Mutating a minibinder against the Death on curing protein

The starting design is a 74-residue minibinder that rests its first and third helices against the Death on curing protein from Halobacteriales. All structures and effects described here are predictions from a structural model, plausible but never checked by experiment.

Target sequence: MTDLDYPDAETIHTLHADIVVSDADTEPGVHSSADVESALEYIRGRGFFGQGPETIHEKAAHLMRLLVANHPYVDGNKRTALNTVELFYLLNGYHFAYEDESIRTILKEFAIQEQAVNIEHVIEYCRTHAVPED

Starting design: VIRLRDLDSIEQFALRLFRIIESVANDPELQEKYAEKFLEIVKDKGLSAKEKKKKLRKLAREYVKEYKKEKRKQ

On the binder's first helix, I20 lies against target L15 and L87, V24 meets target L91, and R19 forms a salt bridge with target D18. On the third helix, R57 rests on target H95 and R61 on target L90 and G93. Both arginines pair with target E133, while binder K68 pairs with target D5. Each mutant is made from the best binder so far, called the parent sequence.

Problem: Binder S23, on the first helix, grazes target T11 and T14. What does S23→E do?

Solution: Predicted binding is weaker, and serine stays. The mutant cannot be placed reliably, but a longer, acidic side chain may be unwelcome near target D18.

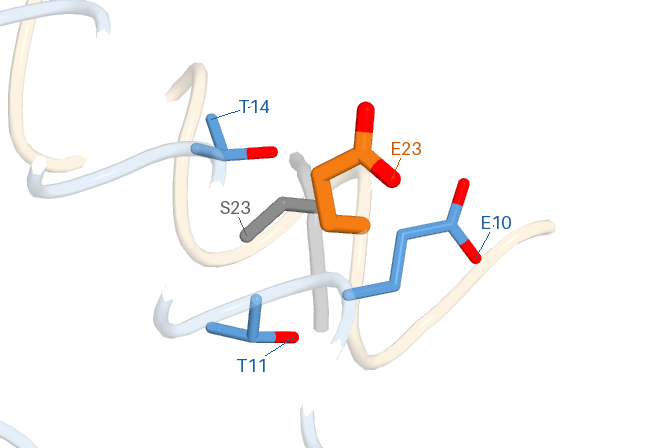
S23→E beside target E10, T11 and T14, with the old side chain gray, the new one orange and target residues blue. Throughout, dashed lines are the polar contacts of just the one model drawn; some don't hold up in repeat predictions, and the text doesn't count them.

Problem: Binder R16, on the first helix, brushes target D18, I19, S22 and N83, while R61 meets target L90, G93 and E133. What follows from R16→K with R61→F?

Solution: Predicted binding is much stronger, and this becomes the parent sequence. K16 makes a salt bridge with target E86 and a hydrogen bond to target Y98. F61 spreads across target L90, G93, Y94, H95 and E133, a surface that plausibly suits a flat, nonpolar ring. The binder shifts, bringing I20 onto target N83 and E86 and I21 onto target L90, while R19 and R57 lose their salt bridges and V24 leaves target L91. This mutant alone cannot divide the credit between the mutations.

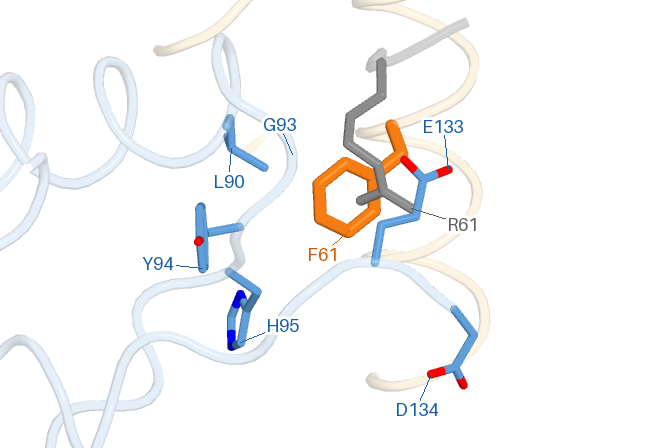
R61→F among target L90, G93, Y94, H95 and E133.

Problem: Binder F61 now covers target L90, G93, Y94, H95 and E133. How does F61→L fare?

Solution: It is predicted to be very damaging and is dropped. No dependable complex emerges. Leucine is also nonpolar, so the ring's breadth and shape probably matter.

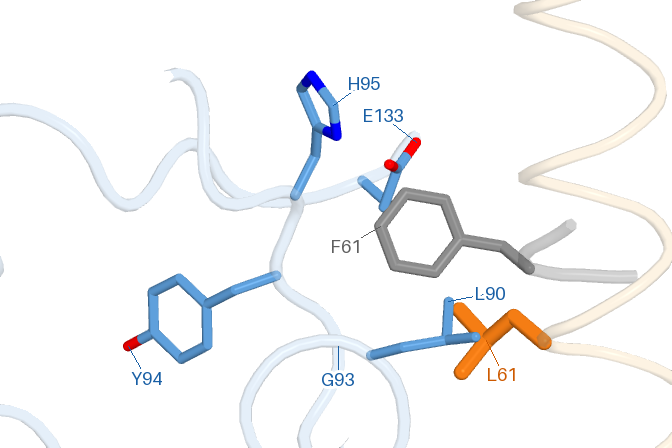
F61→L with target L90, G93, Y94, H95 and E133.

Problem: Binder K16 pairs with target E86 and hydrogen-bonds to target Y98. What happens with K16→M?

Solution: Lysine stays, because predicted binding is far weaker and the binder's placement becomes uncertain. Methionine has similar reach but no charge or hydrogen-bond donor, which likely explains the loss.

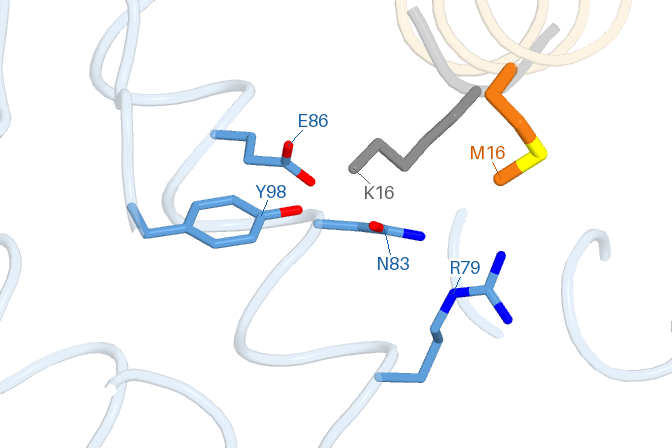
K16→M near target R79, N83, E86 and Y98.

Problem: F61→Y adds a hydroxyl to the binder ring lying against target L90, G93, Y94, H95 and E133. What is the effect?

Solution: The mutation is predicted to be severely damaging, so phenylalanine remains. There is no trustworthy structure to inspect, but the hydroxyl may crowd the site or be buried without a partner.

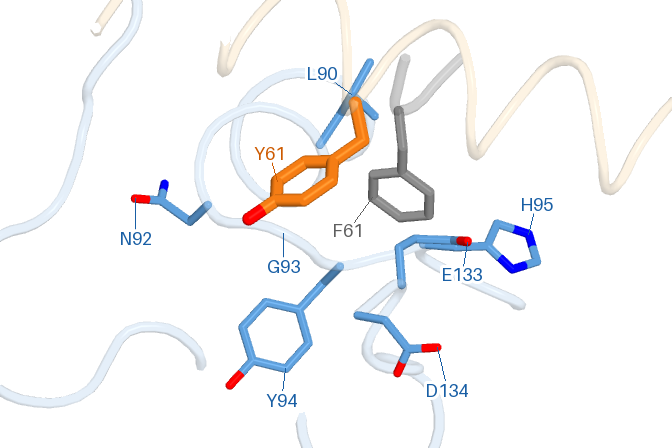
F61→Y beside target L90, N92, G93, Y94, H95 and E133.

Problem: Binder L4, in a loop, makes glancing contact with target S22. What comes of L4→Y?

Solution: Predicted binding is stronger, and Y4 joins the parent sequence. Tyrosine also only grazes target S22, although binder R19 regains its salt bridge with target D18. The local contacts do not explain the gain.

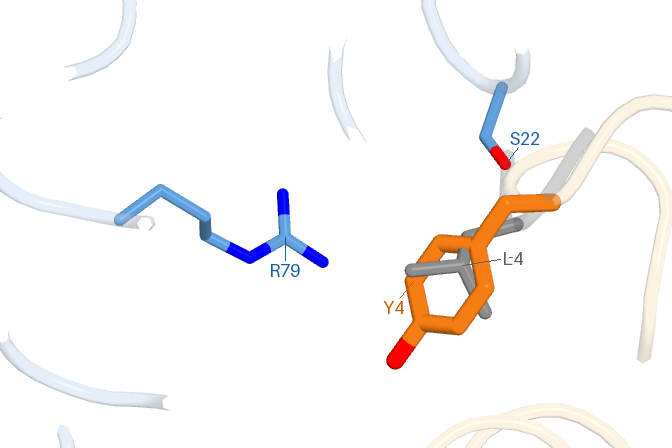
L4→Y near target S22 and R79.

Problem: Binder R19 pairs with target D18, and I20 sits against target L15, N83, E86 and L87. What do R19→E and I20→F do together?

Solution: Predicted binding is much weaker, and neither is kept. The complex is too uncertain to read. Glutamate could repel target D18, and phenylalanine could be too bulky for its site.

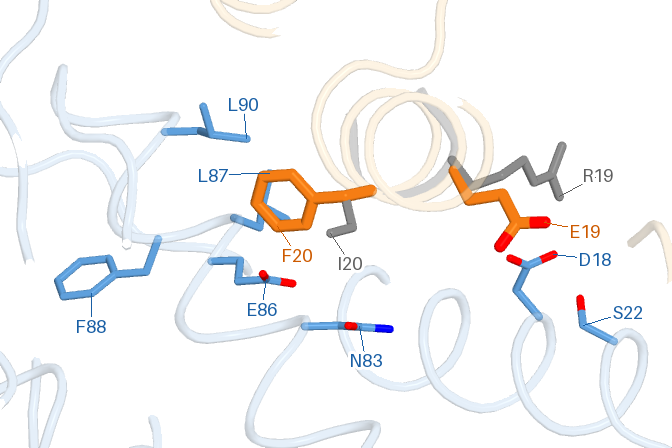
R19→E and I20→F overlaid on the parent's pose, with target D18, N83, E86, L87 and L90.

Problem: On the binder's third helix, A60 skims target L90 and K65 forms a salt bridge with target E133. What about A60→L with K65→A?

Solution: The pair is predicted to be highly damaging and is discarded. No reliable arrangement is found. Crowding by leucine, loss of the charge pair, or both could be responsible.

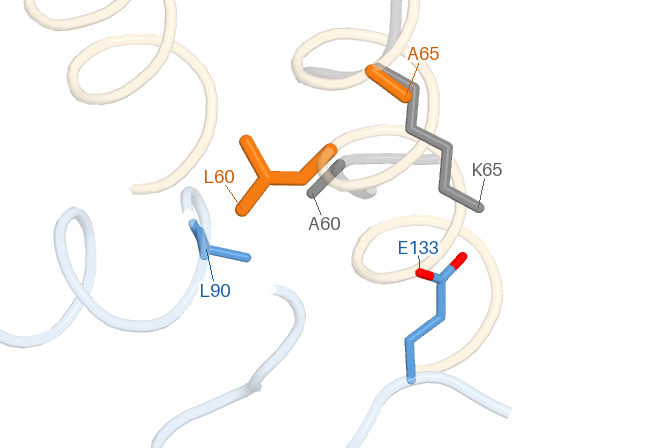
A60→L and K65→A overlaid on the parent's pose, beside target L90 and E133.

Problem: Binder S23 now rests on target T14 and L15, and R57 on target H95. How does S23→N with R57→V compare?

Solution: This combination is predicted to be advantageous, and both mutations carry forward. N23 touches target T14 and hydrogen-bonds to target D18, while V57 keeps the contact with target H95. Binder R5 loses its salt bridges to target D23 and D25. The new hydrogen bond may help, but neither mutation is tested alone.

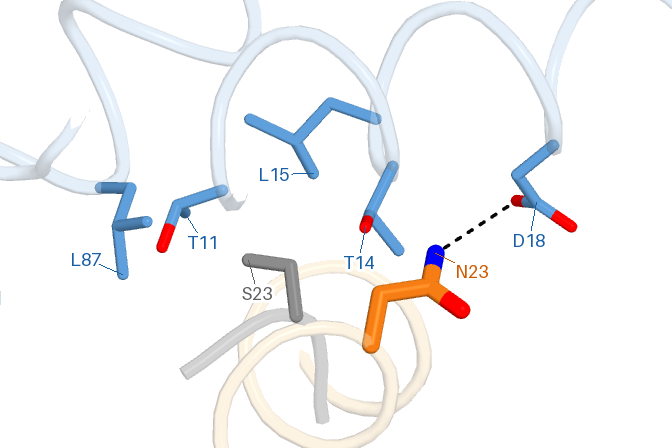
S23→N among target T11, T14, L15 and D18.

Problem: Binder R19 pairs with target D18, and F61 lies across target L90, G93, Y94, H95 and E133. What results from R19→H plus F61→Y?

Solution: Predicted binding is far weaker, leaving the parent sequence unchanged. The mutant has no dependable placement. Tyrosine was very damaging by itself earlier and could account for this, so histidine's effect is unknown.

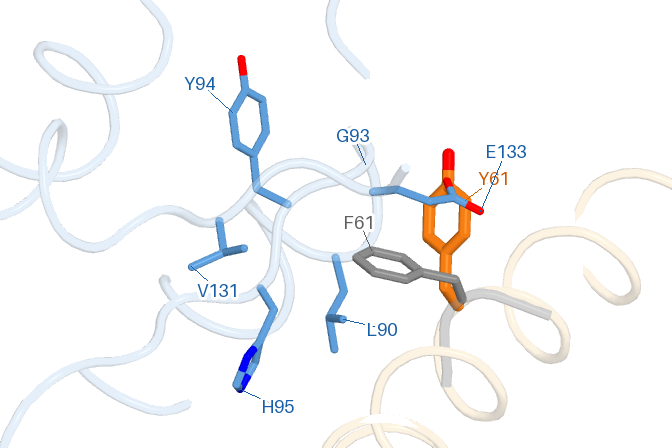
F61→Y overlaid on the parent's pose, with target L90, G93, Y94, H95 and E133.

Problem: Binder I21 leans on target L90. Binder K68 pairs with target D5 and touches target L91, hydrogen-bonding to its backbone. What do I21→F and K68→E bring?

Solution: Together they are predicted to be very damaging, and both are dropped. The new contacts cannot be established. Glutamate would face the like charge of target D5 and could not donate the hydrogen bond, though the larger ring at binder position 21 may also interfere.

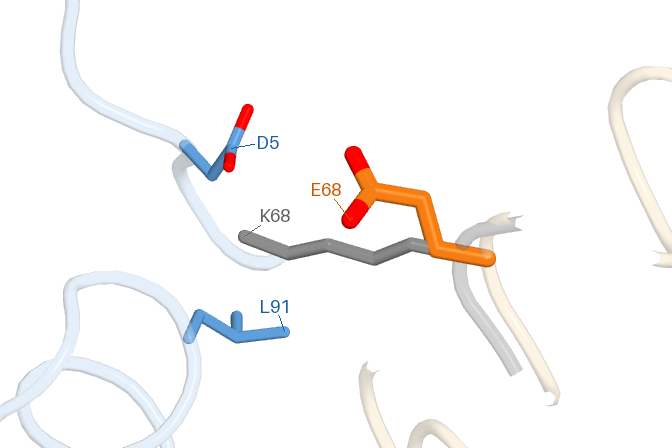
K68→E overlaid on the parent's pose, beside target D5 and L91.

Problem: Binder N23 touches target T14 and hydrogen-bonds to target D18. What does N23→A change?

Solution: Predicted binding is stronger, so A23 enters the parent sequence. Alanine gives up the hydrogen bond and nestles against target T14 and L15, while binder I20 gains target L15 and L90 and leaves target L87. A small, helix-favoring side chain probably lets the helix seat better.

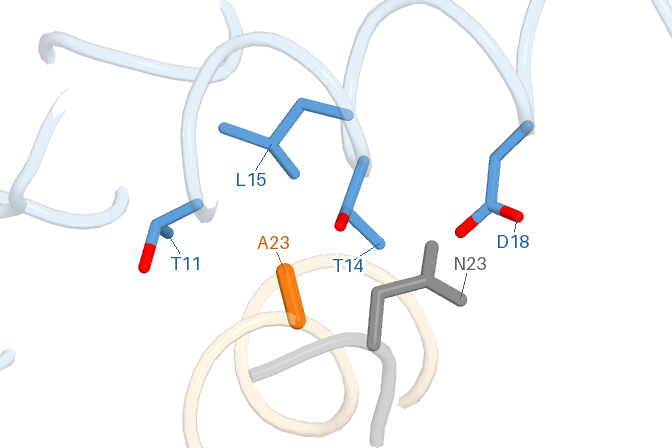
N23→A with target T11, T14, L15 and D18.

Problem: The binder's own L15, on the first helix, has no lasting contact with the target. How does L15→F fare?

Solution: It is predicted to be tolerated, with no clear gain, and leucine stays. Phenylalanine finds no steady partner either, presumably because this position lies outside the interface.

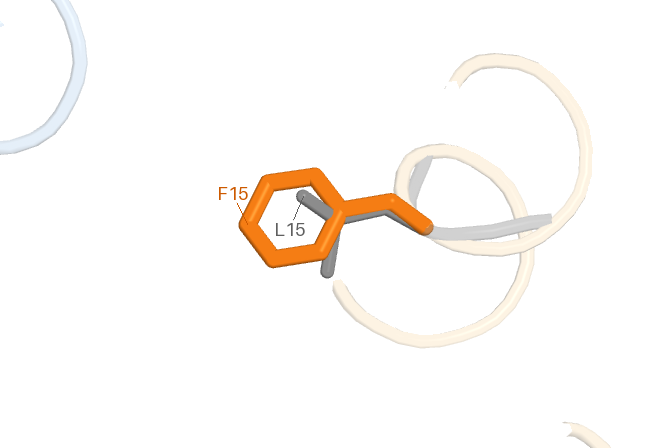
Binder L15→F, with no target residue close enough to draw.

Problem: Binder K16 engages target E86 and Y98, and I20 contacts target L15, N83, E86 and L90. What happens with K16→R and I20→F?

Solution: Predicted binding is much weaker, and the pair is rejected. R16 keeps the salt bridge but lacks the hydrogen bond to target Y98. F20 retains isoleucine's partners and adds target L87. Nearby, binder R19 trades its salt bridge for a hydrogen bond to target S22, and the binder's A23 backbone bonds to target T11. Binder I21 and V24 lose target L90 and T11 respectively, and binder E22 approaches the like-charged target D18. The bulky ring may be disturbing how the helix sits.

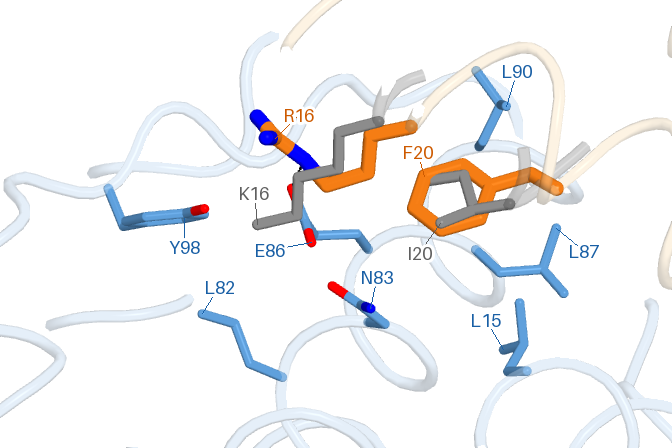
K16→R and I20→F among target L15, N83, E86, L87, L90 and Y98.

Problem: Binder R19 forms a salt bridge with target D18. What is the effect of R19→N?

Solution: Predicted binding is about the same, and arginine is retained. Asparagine only brushes target D18, suggesting that this salt bridge contributes little.

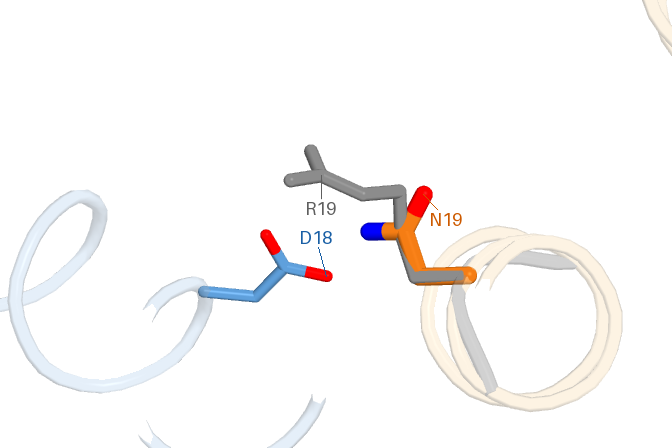
R19→N beside target D18.

Problem: Binder L17, on the first helix, grazes target L90, while F61 covers target L90, G93, Y94, H95 and E133. What comes of L17→I with F61→T?

Solution: The mutations are predicted to be severely damaging and are not kept. I17 makes no lasting contact, and T61 only just reaches target E133. Binder I20 and I21 leave target L90 and K65 loses its salt bridge, although I20 gains target L87 and V57 gains target E133. Losing the ring is the likelier cause, given the other replacements of F61.

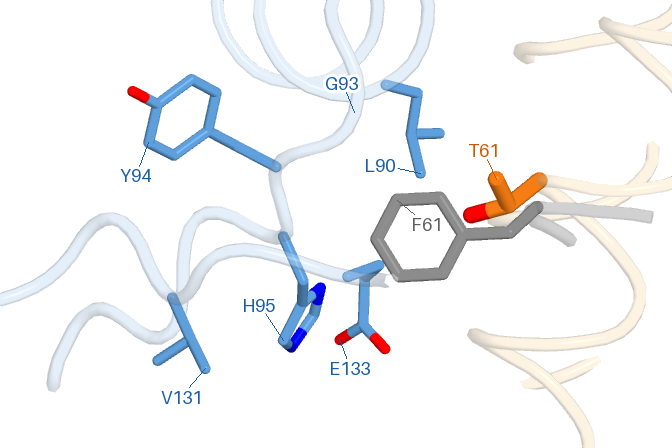
F61→T with target L90, G93, Y94, H95 and E133.

Problem: Binder R3, in a loop, skims target S22 and A24, and binder V24 rests on target T11 and L87. What do R3→Y and V24→I do?

Solution: The pair is predicted to be tolerated without improving on the parent sequence, which stands. Y3 lies against target S22, D23 and A24, and I24 adds target L91, while binder K68 fits less closely against target D5. The added contacts bring no evident net benefit.

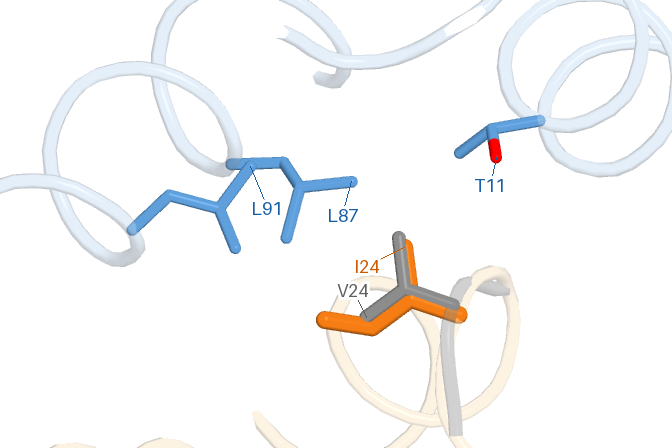
V24→I near target T11, L87 and L91.

Problem: Binder K16 pairs with target E86 and hydrogen-bonds to target Y98. What does K16→R do alone?

Solution: Predicted binding is essentially unchanged, and lysine stays. Arginine keeps the salt bridge and hydrogen-bonds to target N83 and Y98, while binder I20 swaps target L90 for L87. Either positive side chain seems to serve. This points to I20→F as the harmful partner of K16→R earlier, and suggests that R61→F drove the gain it shared with R16→K.

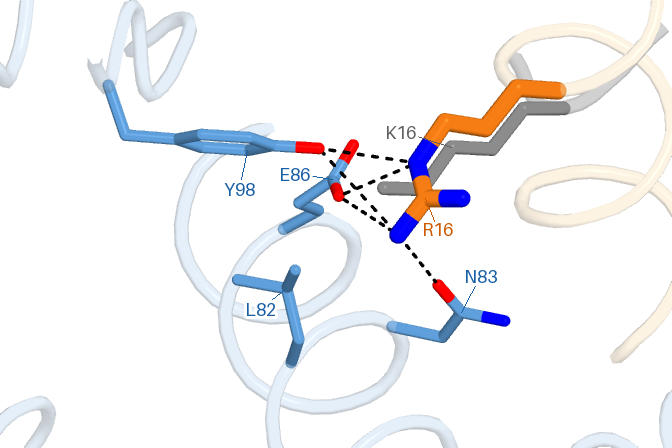
K16→R among target L82, N83, E86 and Y98.

The best design overall carries L4→Y, R16→K, S23→A, R57→V and R61→F, and its predicted binding is far stronger than the starting design's.

Final sequence: VIRYRDLDSIEQFALKLFRIIEAVANDPELQEKYAEKFLEIVKDKGLSAKEKKKKLVKLAFEYVKEYKKEKRKQ

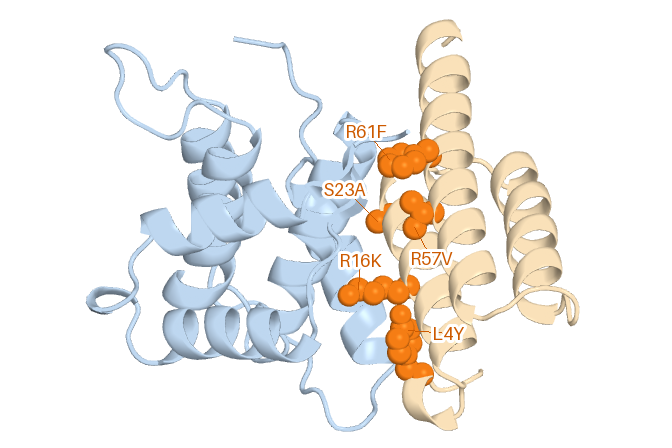
The final complex, with the target pale blue, the binder pale orange and side chains that differ from the start as orange spheres.

The predictions favor a closely fitted nonpolar center flanked by positive charges. The clearest preference is phenylalanine at binder position 61, against target L90, G93, Y94 and H95. Position 16 calls for lysine or arginine facing target E86. Isoleucine suits position 20, alanine does best of the residues tried at 23, and tyrosine helps at 4 for unclear reasons. Binder F13, I21, V24, V57 and V64 complete the nonpolar face. Binder K65 and K68 pair with target E133 and D5 and seem worth keeping, though neither was changed alone, whereas the R19 salt bridge appears dispensable.

On the binder, the predictions disfavor leucine, tyrosine and probably threonine at 61, methionine at 16, a bulky ring at 20 and glutamate at 23.